A nanobody against a DUF1643 domain-containing protein from Paenibacillus

The chemical problem at this site is that greasy and charged surfaces lie side by side. One helix offers a hydrophobic face of isoleucine, alanine and leucine, flanked by an aspartate and an arginine. Next to it are a loop with another aspartate and strands that mix aliphatic side chains with a further arginine. A binder has to bury oil against the first kind of surface while giving the charges suitable partners. The target is the DUF1643 domain-containing protein, and the binder is a nanobody. Every structure and every verdict on binding here is computed; nothing has been measured.

Target sequence: MKQGAMFDSERKYRYLLTREWDITRPKLLYIMLNPSTANESSEDQTSRQCLFFANKFQYGSLEVVNLYSLRSTDPKRLKESLIDPVGLETDKYIIEAALRADRVVIAWGEKHFFNKRDKKVME
Starting nanobody sequence: QVQLVESGGGLVQAGGSLRLSCVVSGSVSYILEAGWYRQAPGKQRELVAAILLNGRTNYVDSVKGRFTISKDNAKKTVYLQMNSLKPEDTADYFCNLLLLGGGLSEVWGQGTQVTVSS

Modelled complex:
């Protein structure tokens, strides 16, 4: 499986996570609220769930982008009101990933948007 | 503030055609996905067709070959061409946009009724 991630130089922002296992199958894009702890070489529970569903629904690659690219699991960082939670490259990575994708899924609040074009419809 | 106005619905005989229009008003930066959804009485709302930023299209199986989604960026309009209409296509049809610009948002129109008589 080909793996990647794109961060800023200080690795405070994760703009993109990539996983590719079958180039003959469609590419799935997840748009999430904020990044998990996964990186170019490791998975966490969130990224493992994304991989599971992407493979189950016959996708061959996965990209993850975020509305807020700041990596923040530390409560002390959440109290720093001057830190930009979005990141300078966020919209660029979202647009470029959308241009590559065969499907786009919004994966926050309502986790069941994986197949909104044929089985799941947001009410 | 973005608004969607659907038009083009109405009553049509089976086998006929309709063209739905969804005009986007307001300031938008990017439309990541535009779609048409439908809801028949007593049924869940379902996706009919979608068009992505890169121009790829997706259709529910029951409309493939009969319906065509398209967009005109200059007119800020999304279309659904509906040919060979069947009574089971009777529903309220809703335009939906996934927008990027100052965050991510989803916008729905008010709907336009399509009624296909036998």
């Amino acid at each position: 499986m080909k793996q990647g991630a794109m961060f800023d130089s200080e690795r405070k922002y994760r703009y993109l996570l990539t996983r590719e296992w079958d180039i003959t199958r469609p590419k799935l894009l997840y748009i999430m609220l904020n990044p998990s702890t996964a990186n170019e070489s490791s998975e966490d529970q969130t990224s493992r769930q994304c991989l599971f569903f992407a493979n189950k629904f016959q996708y061959g690659s996965l990209e993850v982008v975020n509305l807020y690219s700041l990596r923040s699991t530390d409560p002390k960082r959440l109290k720093e009101s001057l830190i930009d939670p979005v990141g300078l490259e966020t919209d660029k990575y979202i647009i470029e990933a959308a241009l590559r994708a065969d499907r786009v899924v919004i994966a926050w609040g309502e986790k069941h948007f994986f197949n909104k074009r044929d089985k799941k419809v947001m009410e | 503030q973005v608004q969607l106005v659907e038009s083009g619905g109405g009553l049509v005989q089976a086998g006929g055609s309709l063209r739905l229009s969804c005009v986007v008003s307001g300031s938008v930066s990017y439309i990541l996905e535009a779609g048409w959804y439908r809801q028949a009485p007593g049924k869940q709302r379902e996706l009919v067709a979608a068009i992505l930023l890169n121009g790829r299209t997706n259709y529910v199986d029951s409309v493939k070959g009969r319906f065509t989604i398209s967009k005109d960026n200059a007119k800020k309009t999304v279309y659904l061409q509906m040919n060979s209409l069947k009574p089971e296509d009777t529903a309220d049809y809703f335009c939906n946009l996934l927008l990027l610009g100052g965050g991510l948002s989803e916008v729905w129109g008010q709907g336009t009724q399509v009624t296909v008589s036998s």

Residues are numbered sequentially along each chain, not by an antibody scheme. In the starting model, the binder's CDR1 sets Tyr30 on the target's Ile95 and pairs Glu33 with Arg117. In CDR2, Leu52 and Arg56 meet Asp102, Leu53 and Asn54 meet Leu99, and Asn58 meets Arg103. In CDR3, Leu98, Leu100 and Leu104 cover hydrophobic side chains.

The first variant combines Glu33→Ala in CDR1 with Leu98→Phe in CDR3. Glu33 forms a salt bridge with the target's Arg117, and Leu98 packs against Ile106. Flag on this pair: a large predicted affinity loss, so the starting design remains the running best. The model no longer places the binder with confidence, so no new contacts can be read. Alanine cannot pair with an arginine, which may contribute.

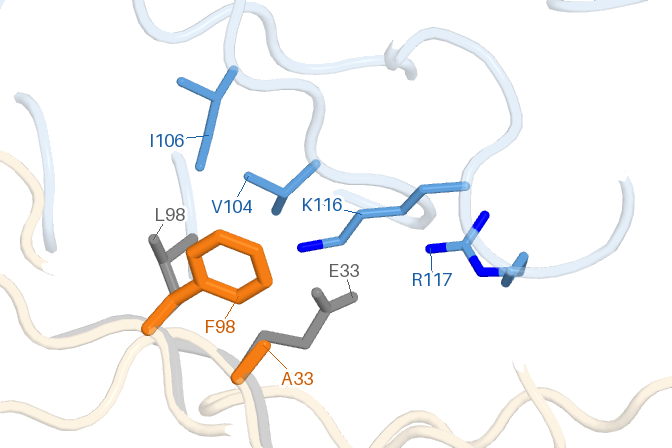
Glu33→Ala and Leu98→Phe laid onto the earlier design's pose, with the old side chains gray, the new ones orange and the target's Val104, Ile106, Lys116 and Arg117 blue. These views use one predicted model apiece and draw its polar contacts as dashes; the discussion ignores those that don't recur across predictions.

The next variant carries Tyr30→Pro, Asn58→Tyr, Leu98→Val and Leu104→Thr. Tyr30 packs on Ile95, Asn58 hydrogen-bonds to Arg103, Leu98 covers Ile106, and Leu104 sits against Leu67, Ile106 and Trp108. Here is the call: predicted binding is sharply down, and the running best is unchanged. Again the binder has no dependable placement. Threonine is smaller and more polar than leucine, a likely handicap at a hydrophobic patch, but four substitutions came together.

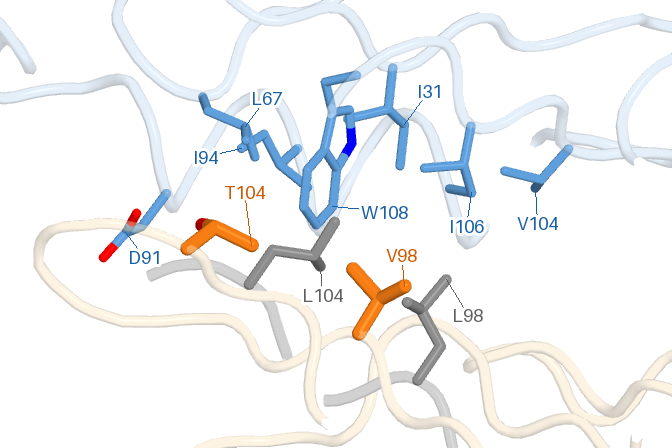
Leu98→Val and Leu104→Thr, with the target's Ile31, Leu67, Asp91, Ile94, Val104, Ile106 and Trp108.

Another variant of the starting design has Leu53→Glu, Asn58→Tyr, Leu100→Phe and Leu104→Tyr. Leu53 rests on Leu99, and Leu100 on Asp91, Ile94 and Ile95; Asn58 and Leu104 have the contacts already described. For this variant, the predicted binding affinity declines steeply, and the running best stays. The interface cannot be modelled reliably. Glutamate brings a charge to a spot where leucine met leucine, which is probably unfavorable, though its share of the loss is unknown.

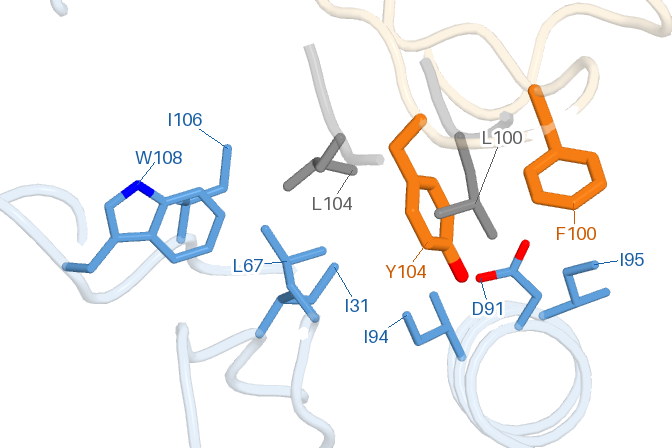
Leu100→Phe and Leu104→Tyr laid onto the earlier design's pose, with the target's Ile31, Leu67, Asp91, Ile94, Ile95, Ile106 and Trp108.

Attention moves to CDR2, with Leu52→Val, Asn54→Ala and Arg56→Leu, plus Glu33→Tyr in CDR1. Leu52 packs on Asp102, Asn54 hydrogen-bonds to the backbone of Leu99 and Ala101, Arg56 forms a salt bridge with Asp102, and Glu33 pairs with Arg117. Classification of this mutant: strongly affinity-reducing, by prediction, so it is set aside. No trustworthy pose emerges. The set removes both charged partners, Glu33 and Arg56, a plausible reason for the loss.

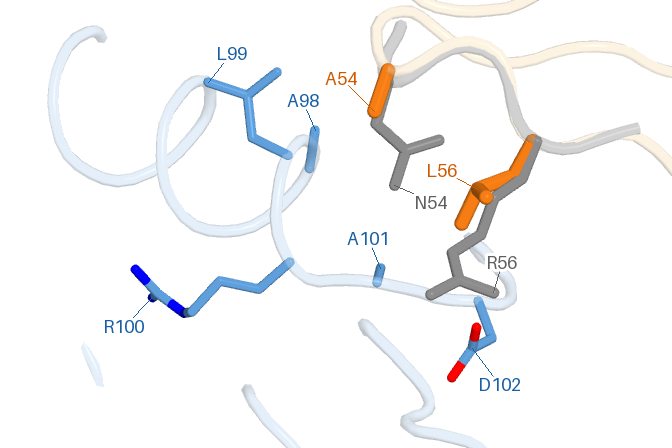
Asn54→Ala and Arg56→Leu laid onto the earlier design's pose, with the target's Ala98, Leu99, Arg100, Ala101 and Asp102.

A single substitution follows in CDR3, Glu106→Leu. Glu106 has no steady contact with the target. Flag on Glu106→Leu: a predicted affinity gain, and this variant becomes the running best. The new Leu106 only grazes the target's Ile106, the pose shifts, and the binder's Leu104 gives up its own contact with Ile106. The contacts therefore explain little; removing an acid that had no partner may be what helps.

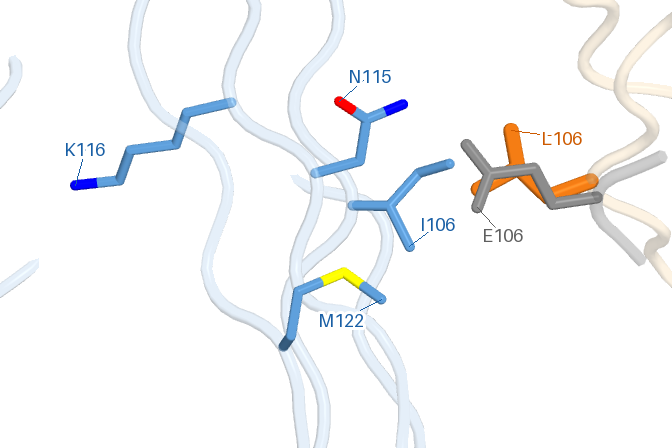
Glu106→Leu, with the target's Ile106, Asn115, Lys116 and Met122.

On that design, the next variant makes Tyr30→Leu, Asn54→Asp, Leu104→Val and Leu106→Phe. Tyr30 still packs on Ile95, Asn54 still bonds to the backbone of Leu99 and Ala101, Leu104 now covers Leu67 and Trp108, and Leu106 grazes Ile106. Here is the call: predicted binding is far down, and the running best holds. The pose is different. Leu30 keeps Ile95, the binder's Val104 keeps Leu67 and Trp108, and Phe106 skims His112. Asp54 gains a salt bridge with Arg103 and a hydrogen bond to the backbone of the target's Val104. Those look like good contacts, so the list alone does not explain the loss.

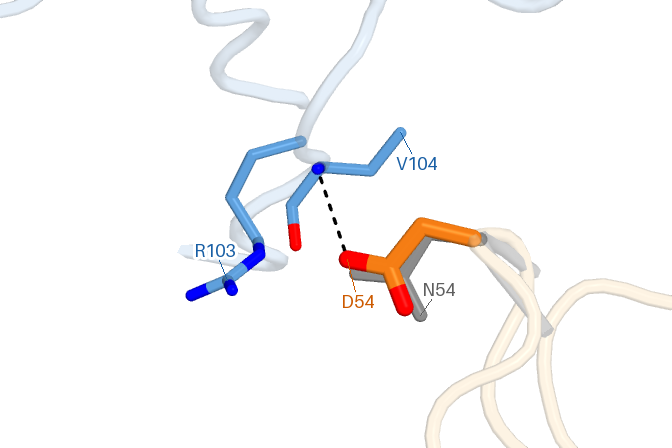
Asn54→Asp, with the old binder laid onto the new pose and the target's Arg103 and Val104.

The next variant has Leu32→Asp, Leu52→Arg, Asn96→Phe and Leu106→Glu, the last restoring the original residue. Leu32 brushes Ile31, Ile94 and Ala98; Leu52 packs on Asp102 and Val104; Asn96 has no steady contact; Leu106 grazes Ile106. For this variant, the predicted binding affinity declines heavily, and it is not carried forward. The binder's placement becomes uncertain. An aspartate at position 32 would face mostly aliphatic side chains, a probable penalty among four changes.

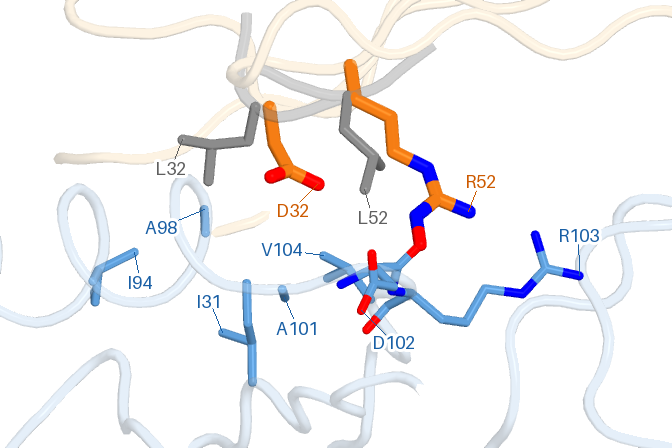
Leu32→Asp and Leu52→Arg, with the target's Ile31, Ile94, Ala98, Ala101, Asp102, Arg103 and Val104.

Leu52→Met is then tried alone. Leu52 touches Asp102 and Val104. The mutant's classification is affinity-reducing, by prediction, a plain loss rather than a collapse, and the running best stays. Met52 keeps Val104 but loses Asp102. The lost contact may account for the decline, since methionine is similarly hydrophobic but more flexible.

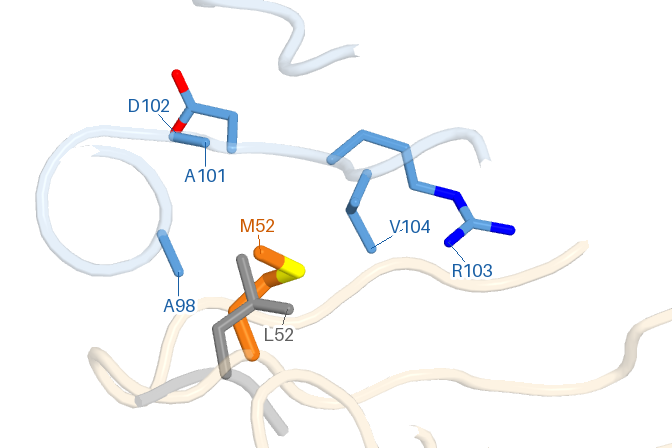
Leu52→Met, with the target's Ala98, Ala101, Asp102, Arg103 and Val104.

Asn54→His is also tested alone. Asn54 packs on Leu99 and hydrogen-bonds to the backbone of Leu99 and Ala101. Flag on Asn54→His: a large predicted affinity loss, with no change to the running best. The modelled complex loses its definition. Histidine's ring is bulkier than asparagine's side chain and may not fit so close to the helix.

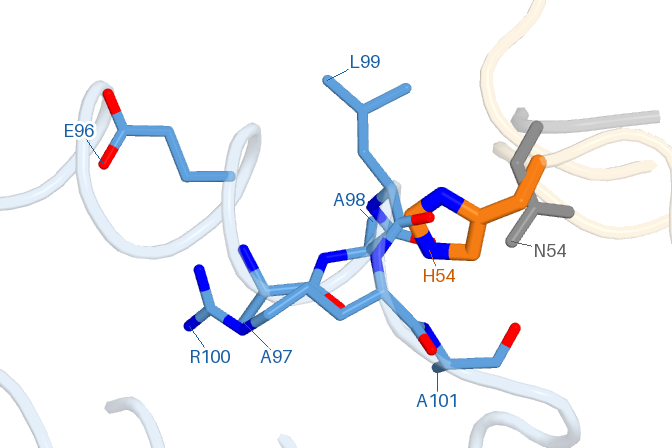
Asn54→His laid onto the earlier design's pose, with the target's Glu96, Ala97, Ala98, Leu99, Arg100 and Ala101.

Two CDR3 substitutions come next, Leu100→Tyr and Leu106→Lys. Leu100 packs on Asp91, Ile94 and Ile95, while Leu106 grazes Ile106. Here is the call: predicted binding is up, and this pair becomes the running best. Tyr100 keeps all three contacts and adds hydrogen bonds to Asp91 and Arg117; Lys106 only brushes Lys120. Tyrosine's mix of aromatic ring and polar hydroxyl suits a patch that is both greasy and charged, though the pair was not separated.

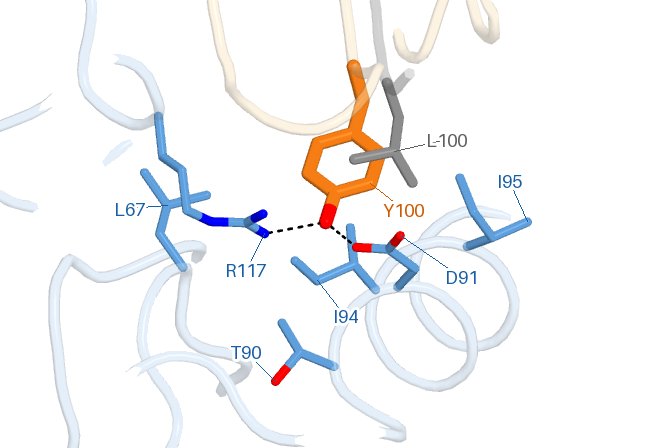
Leu100→Tyr, with the target's Leu67, Thr90, Asp91, Ile94, Ile95 and Arg117.

The following variant joins Leu52→Ala, Asn54→Gly and Arg56→Lys in CDR2 with Lys106→Ser in CDR3. Leu52 packs on Asp102, Asn54 holds the Leu99 and Ala101 backbone, Arg56 pairs with Asp102 and hydrogen-bonds to the backbone of Arg100, and Lys106 grazes Lys120. For this variant, the predicted binding affinity improves, and it takes over as the running best. Ala52 and Gly54 make only light contacts, Lys56 keeps both of Arg56's interactions, and Ser106 packs on Val121. Elsewhere, Leu32 settles on Ala98, while Glu33 forms a salt bridge with Arg103 and a hydrogen bond to the backbone of Val104. Smaller CDR2 side chains may allow a closer fit, but no single change can be credited.

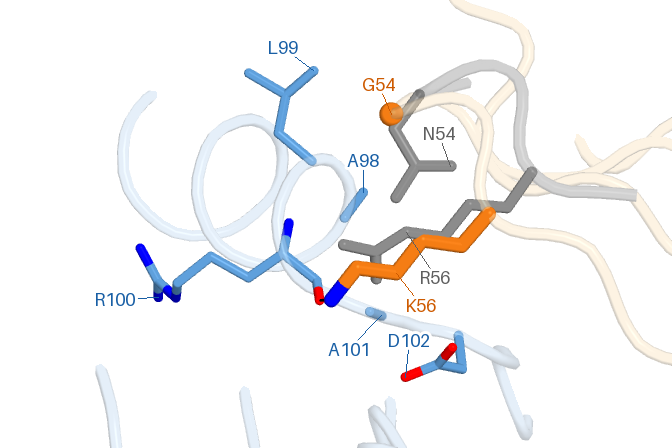
Asn54→Gly and Arg56→Lys, with the target's Ala98, Leu99, Arg100, Ala101 and Asp102.

CDR1 then receives Tyr30→Trp and Leu32→Tyr. Tyr30 packs on Ile95 and Leu32 on Ala98. Classification of this mutant: strongly affinity-reducing, by prediction, and the running best is kept. The model cannot settle on an interface. Both new side chains are larger, so crowding against the helix is a reasonable suspicion.

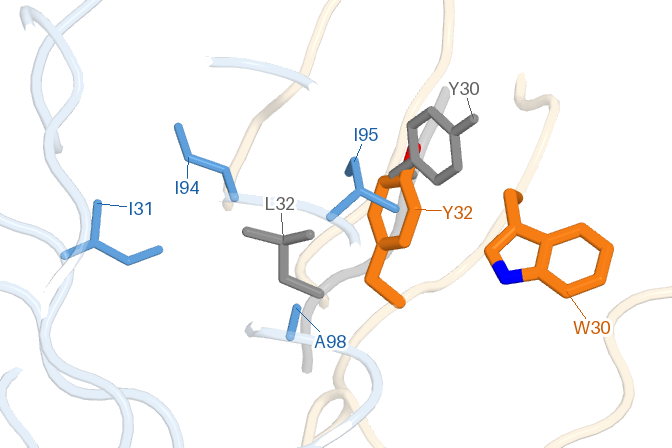
Tyr30→Trp and Leu32→Tyr laid onto the earlier design's pose, with the target's Ile31, Ile94, Ile95 and Ala98.

Tyr100→Ala is made by itself. Tyr100 hydrogen-bonds to Asp91 and packs on Asp91, Ile94 and Ile95. Flag on Tyr100→Ala: a large predicted affinity loss, so the tyrosine stays. Ala100 merely skims Ile95. With no other change present, the loss points to the tyrosine side chain itself, whose ring and hydroxyl alanine lacks.

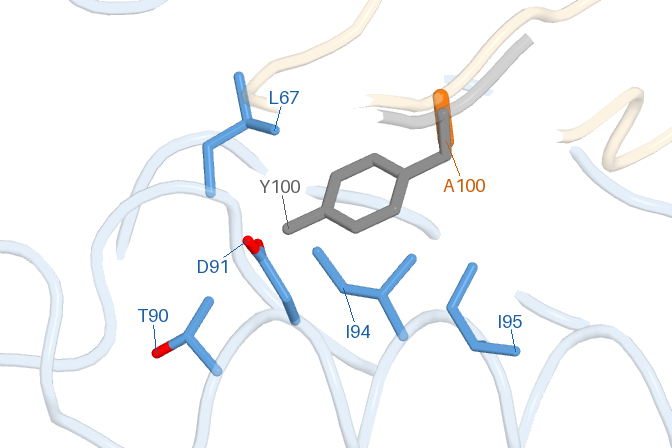
Tyr100→Ala, with the target's Leu67, Thr90, Asp91, Ile94 and Ile95.

Back in CDR2, a variant combines Ala50→Val with Leu53→Asp. Ala50 packs on Arg103, and Leu53 on Ala98 and Leu99. Here is the call: predicted binding is far down, and the running best does not move. The binder's position is no longer well determined. An acid is poorly suited to the aliphatic surface under Leu53, which probably matters, although Ala50→Val may contribute.

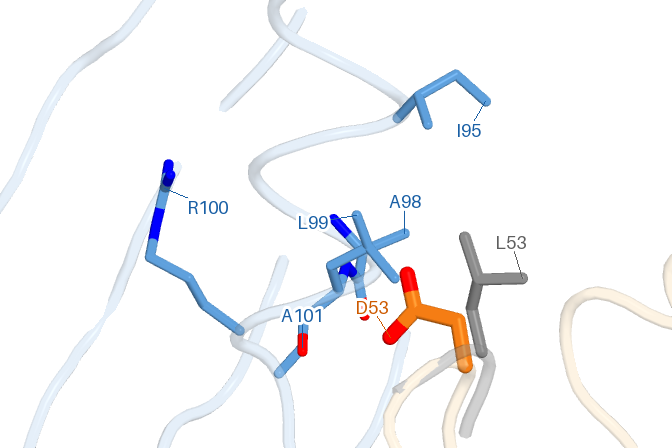
Leu53→Asp laid onto the earlier design's pose, with the target's Ile95, Ala98, Leu99, Arg100 and Ala101.

The next variant carries Leu32→Gly, Asn96→Thr, Tyr100→Trp and Ser106→Phe. Leu32 packs on Ala98, Tyr100 holds Asp91, Ile94 and Ile95, Ser106 packs on Val121, and Asn96 has no steady contact. For this variant, the predicted binding affinity declines greatly, and it is dropped. No interface can be read with confidence. Glycine has no side chain to replace leucine's hydrophobic contact, one possible factor among four.

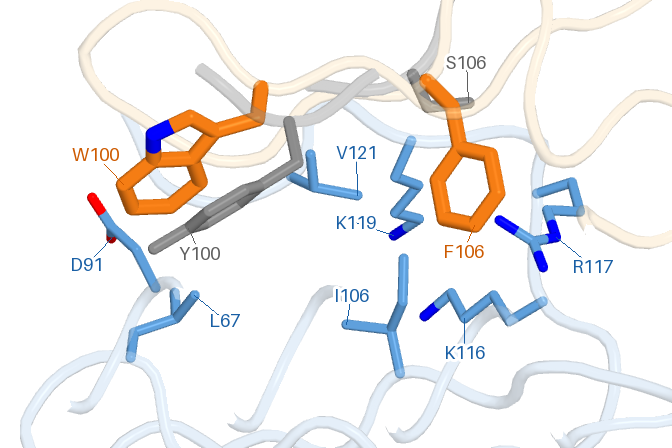
Tyr100→Trp and Ser106→Phe laid onto the earlier design's pose, with the target's Leu67, Asp91, Ile106, Lys116, Arg117, Lys119 and Val121.

Another four-part variant has Tyr30→Trp, Leu32→Phe, Gly54→Trp and Tyr100→Lys. Tyr30 covers Ile95, Leu32 covers Ala98, Gly54 lightly touches Ala98 and Leu99, and Tyr100 binds Asp91 and packs on the isoleucines. Classification of this mutant: strongly affinity-reducing, by prediction, with the running best retained. The predicted arrangement is unreliable. Tryptophan is far larger than glycine and may clash where Gly54 lies near the helix.

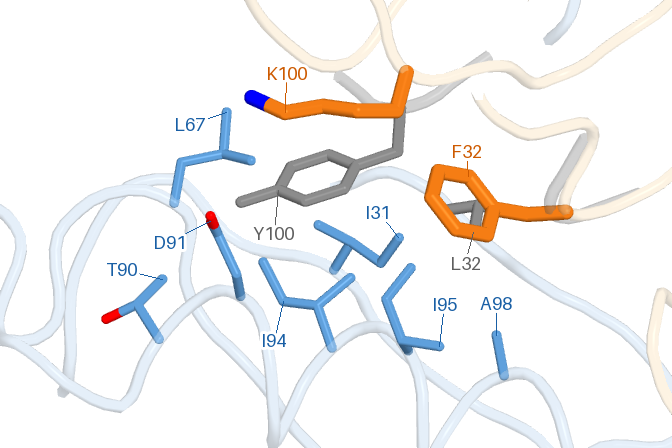
Leu32→Phe and Tyr100→Lys laid onto the earlier design's pose, with the target's Ile31, Leu67, Thr90, Asp91, Ile94, Ile95 and Ala98.

The variant after that brings Leu53→Val, Asn96→Lys, Tyr100→Arg and Leu104→Glu. Leu53 packs on Ala98 and Leu99, Asn96 has no steady contact, Tyr100 keeps its Asp91 and isoleucine contacts, and Leu104 packs on Ile31, Leu67 and Ile106. Flag on this set: a large predicted affinity loss, and the running best stands. The binding mode is not resolved. Glutamate at position 104 would put a charge among three aliphatic side chains, a likely part of the problem.

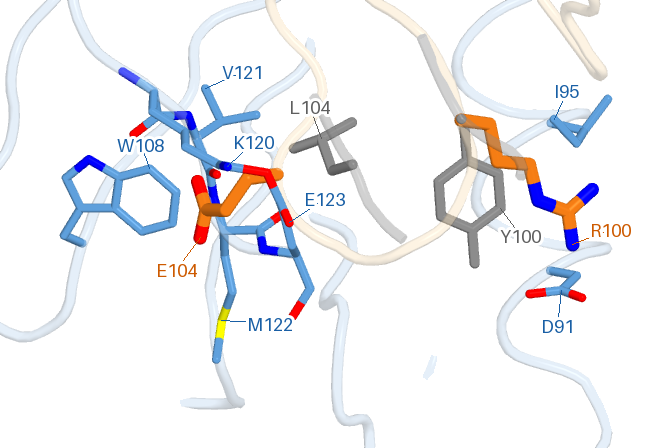
Tyr100→Arg and Leu104→Glu laid onto the earlier design's pose, with the target's Asp91, Ile95, Trp108, Lys120, Val121, Met122 and Glu123.

The overall best is therefore the design with Ala52, Gly54, Lys56, Tyr100 and Ser106, predicted to bind far better than the starting nanobody.

Final nanobody sequence: QVQLVESGGGLVQAGGSLRLSCVVSGSVSYILEAGWYRQAPGKQRELVAAIALGGKTNYVDSVKGRFTISKDNAKKTVYLQMNSLKPEDTADYFCNLLLYGGGLSSVWGQGTQVTVSS

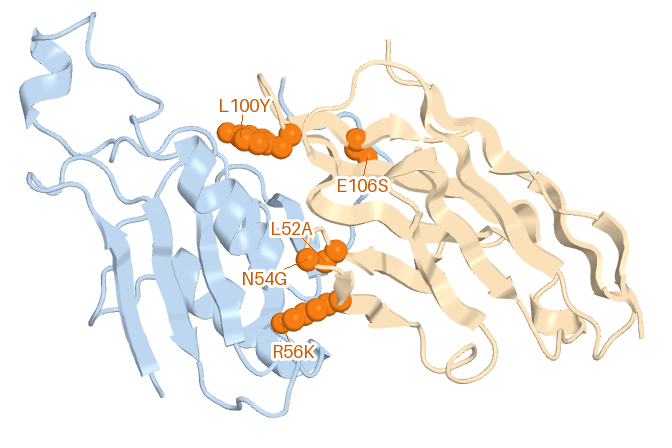
The whole final complex, with the target pale blue, the binder pale orange and the side chains that differ from the start shown as orange spheres.

What the predictions favor is a hydrophobic binder with a few well-placed polar groups. Position 100 has the clearest evidence: tyrosine covers Ile94 and Ile95 while bonding to Asp91, and alanine alone costs a great deal. Phenylalanine, tryptophan, lysine and arginine also fail there, but always in company. Leucines at 53, 98 and 104 cover the aliphatic surface, and every combination that replaces one is predicted to do much worse. Tyr30 on Ile95 and Leu32 on Ala98 follow the same pattern, with the same caveat.

The charges need partners. Glu33 serves Arg103, and a basic residue at 56 serves Asp102; lysine does this as well as arginine in the contacts. Near the helix, CDR2 appears to favor small side chains, alanine at 52 and glycine at 54, although they arrived together. Methionine at 52 and histidine at 54 each lower predicted binding on their own. Ala50 and Asn58 both lie on Arg103, and the larger replacements tried there appear only in failed combinations.

At 106, the predictions favor avoiding glutamate; serine is the choice in the best design, and phenylalanine fails in both combinations that include it. Above all, they advise against placing acids on the aliphatic surface and bulky rings where CDR2 runs close to the helix.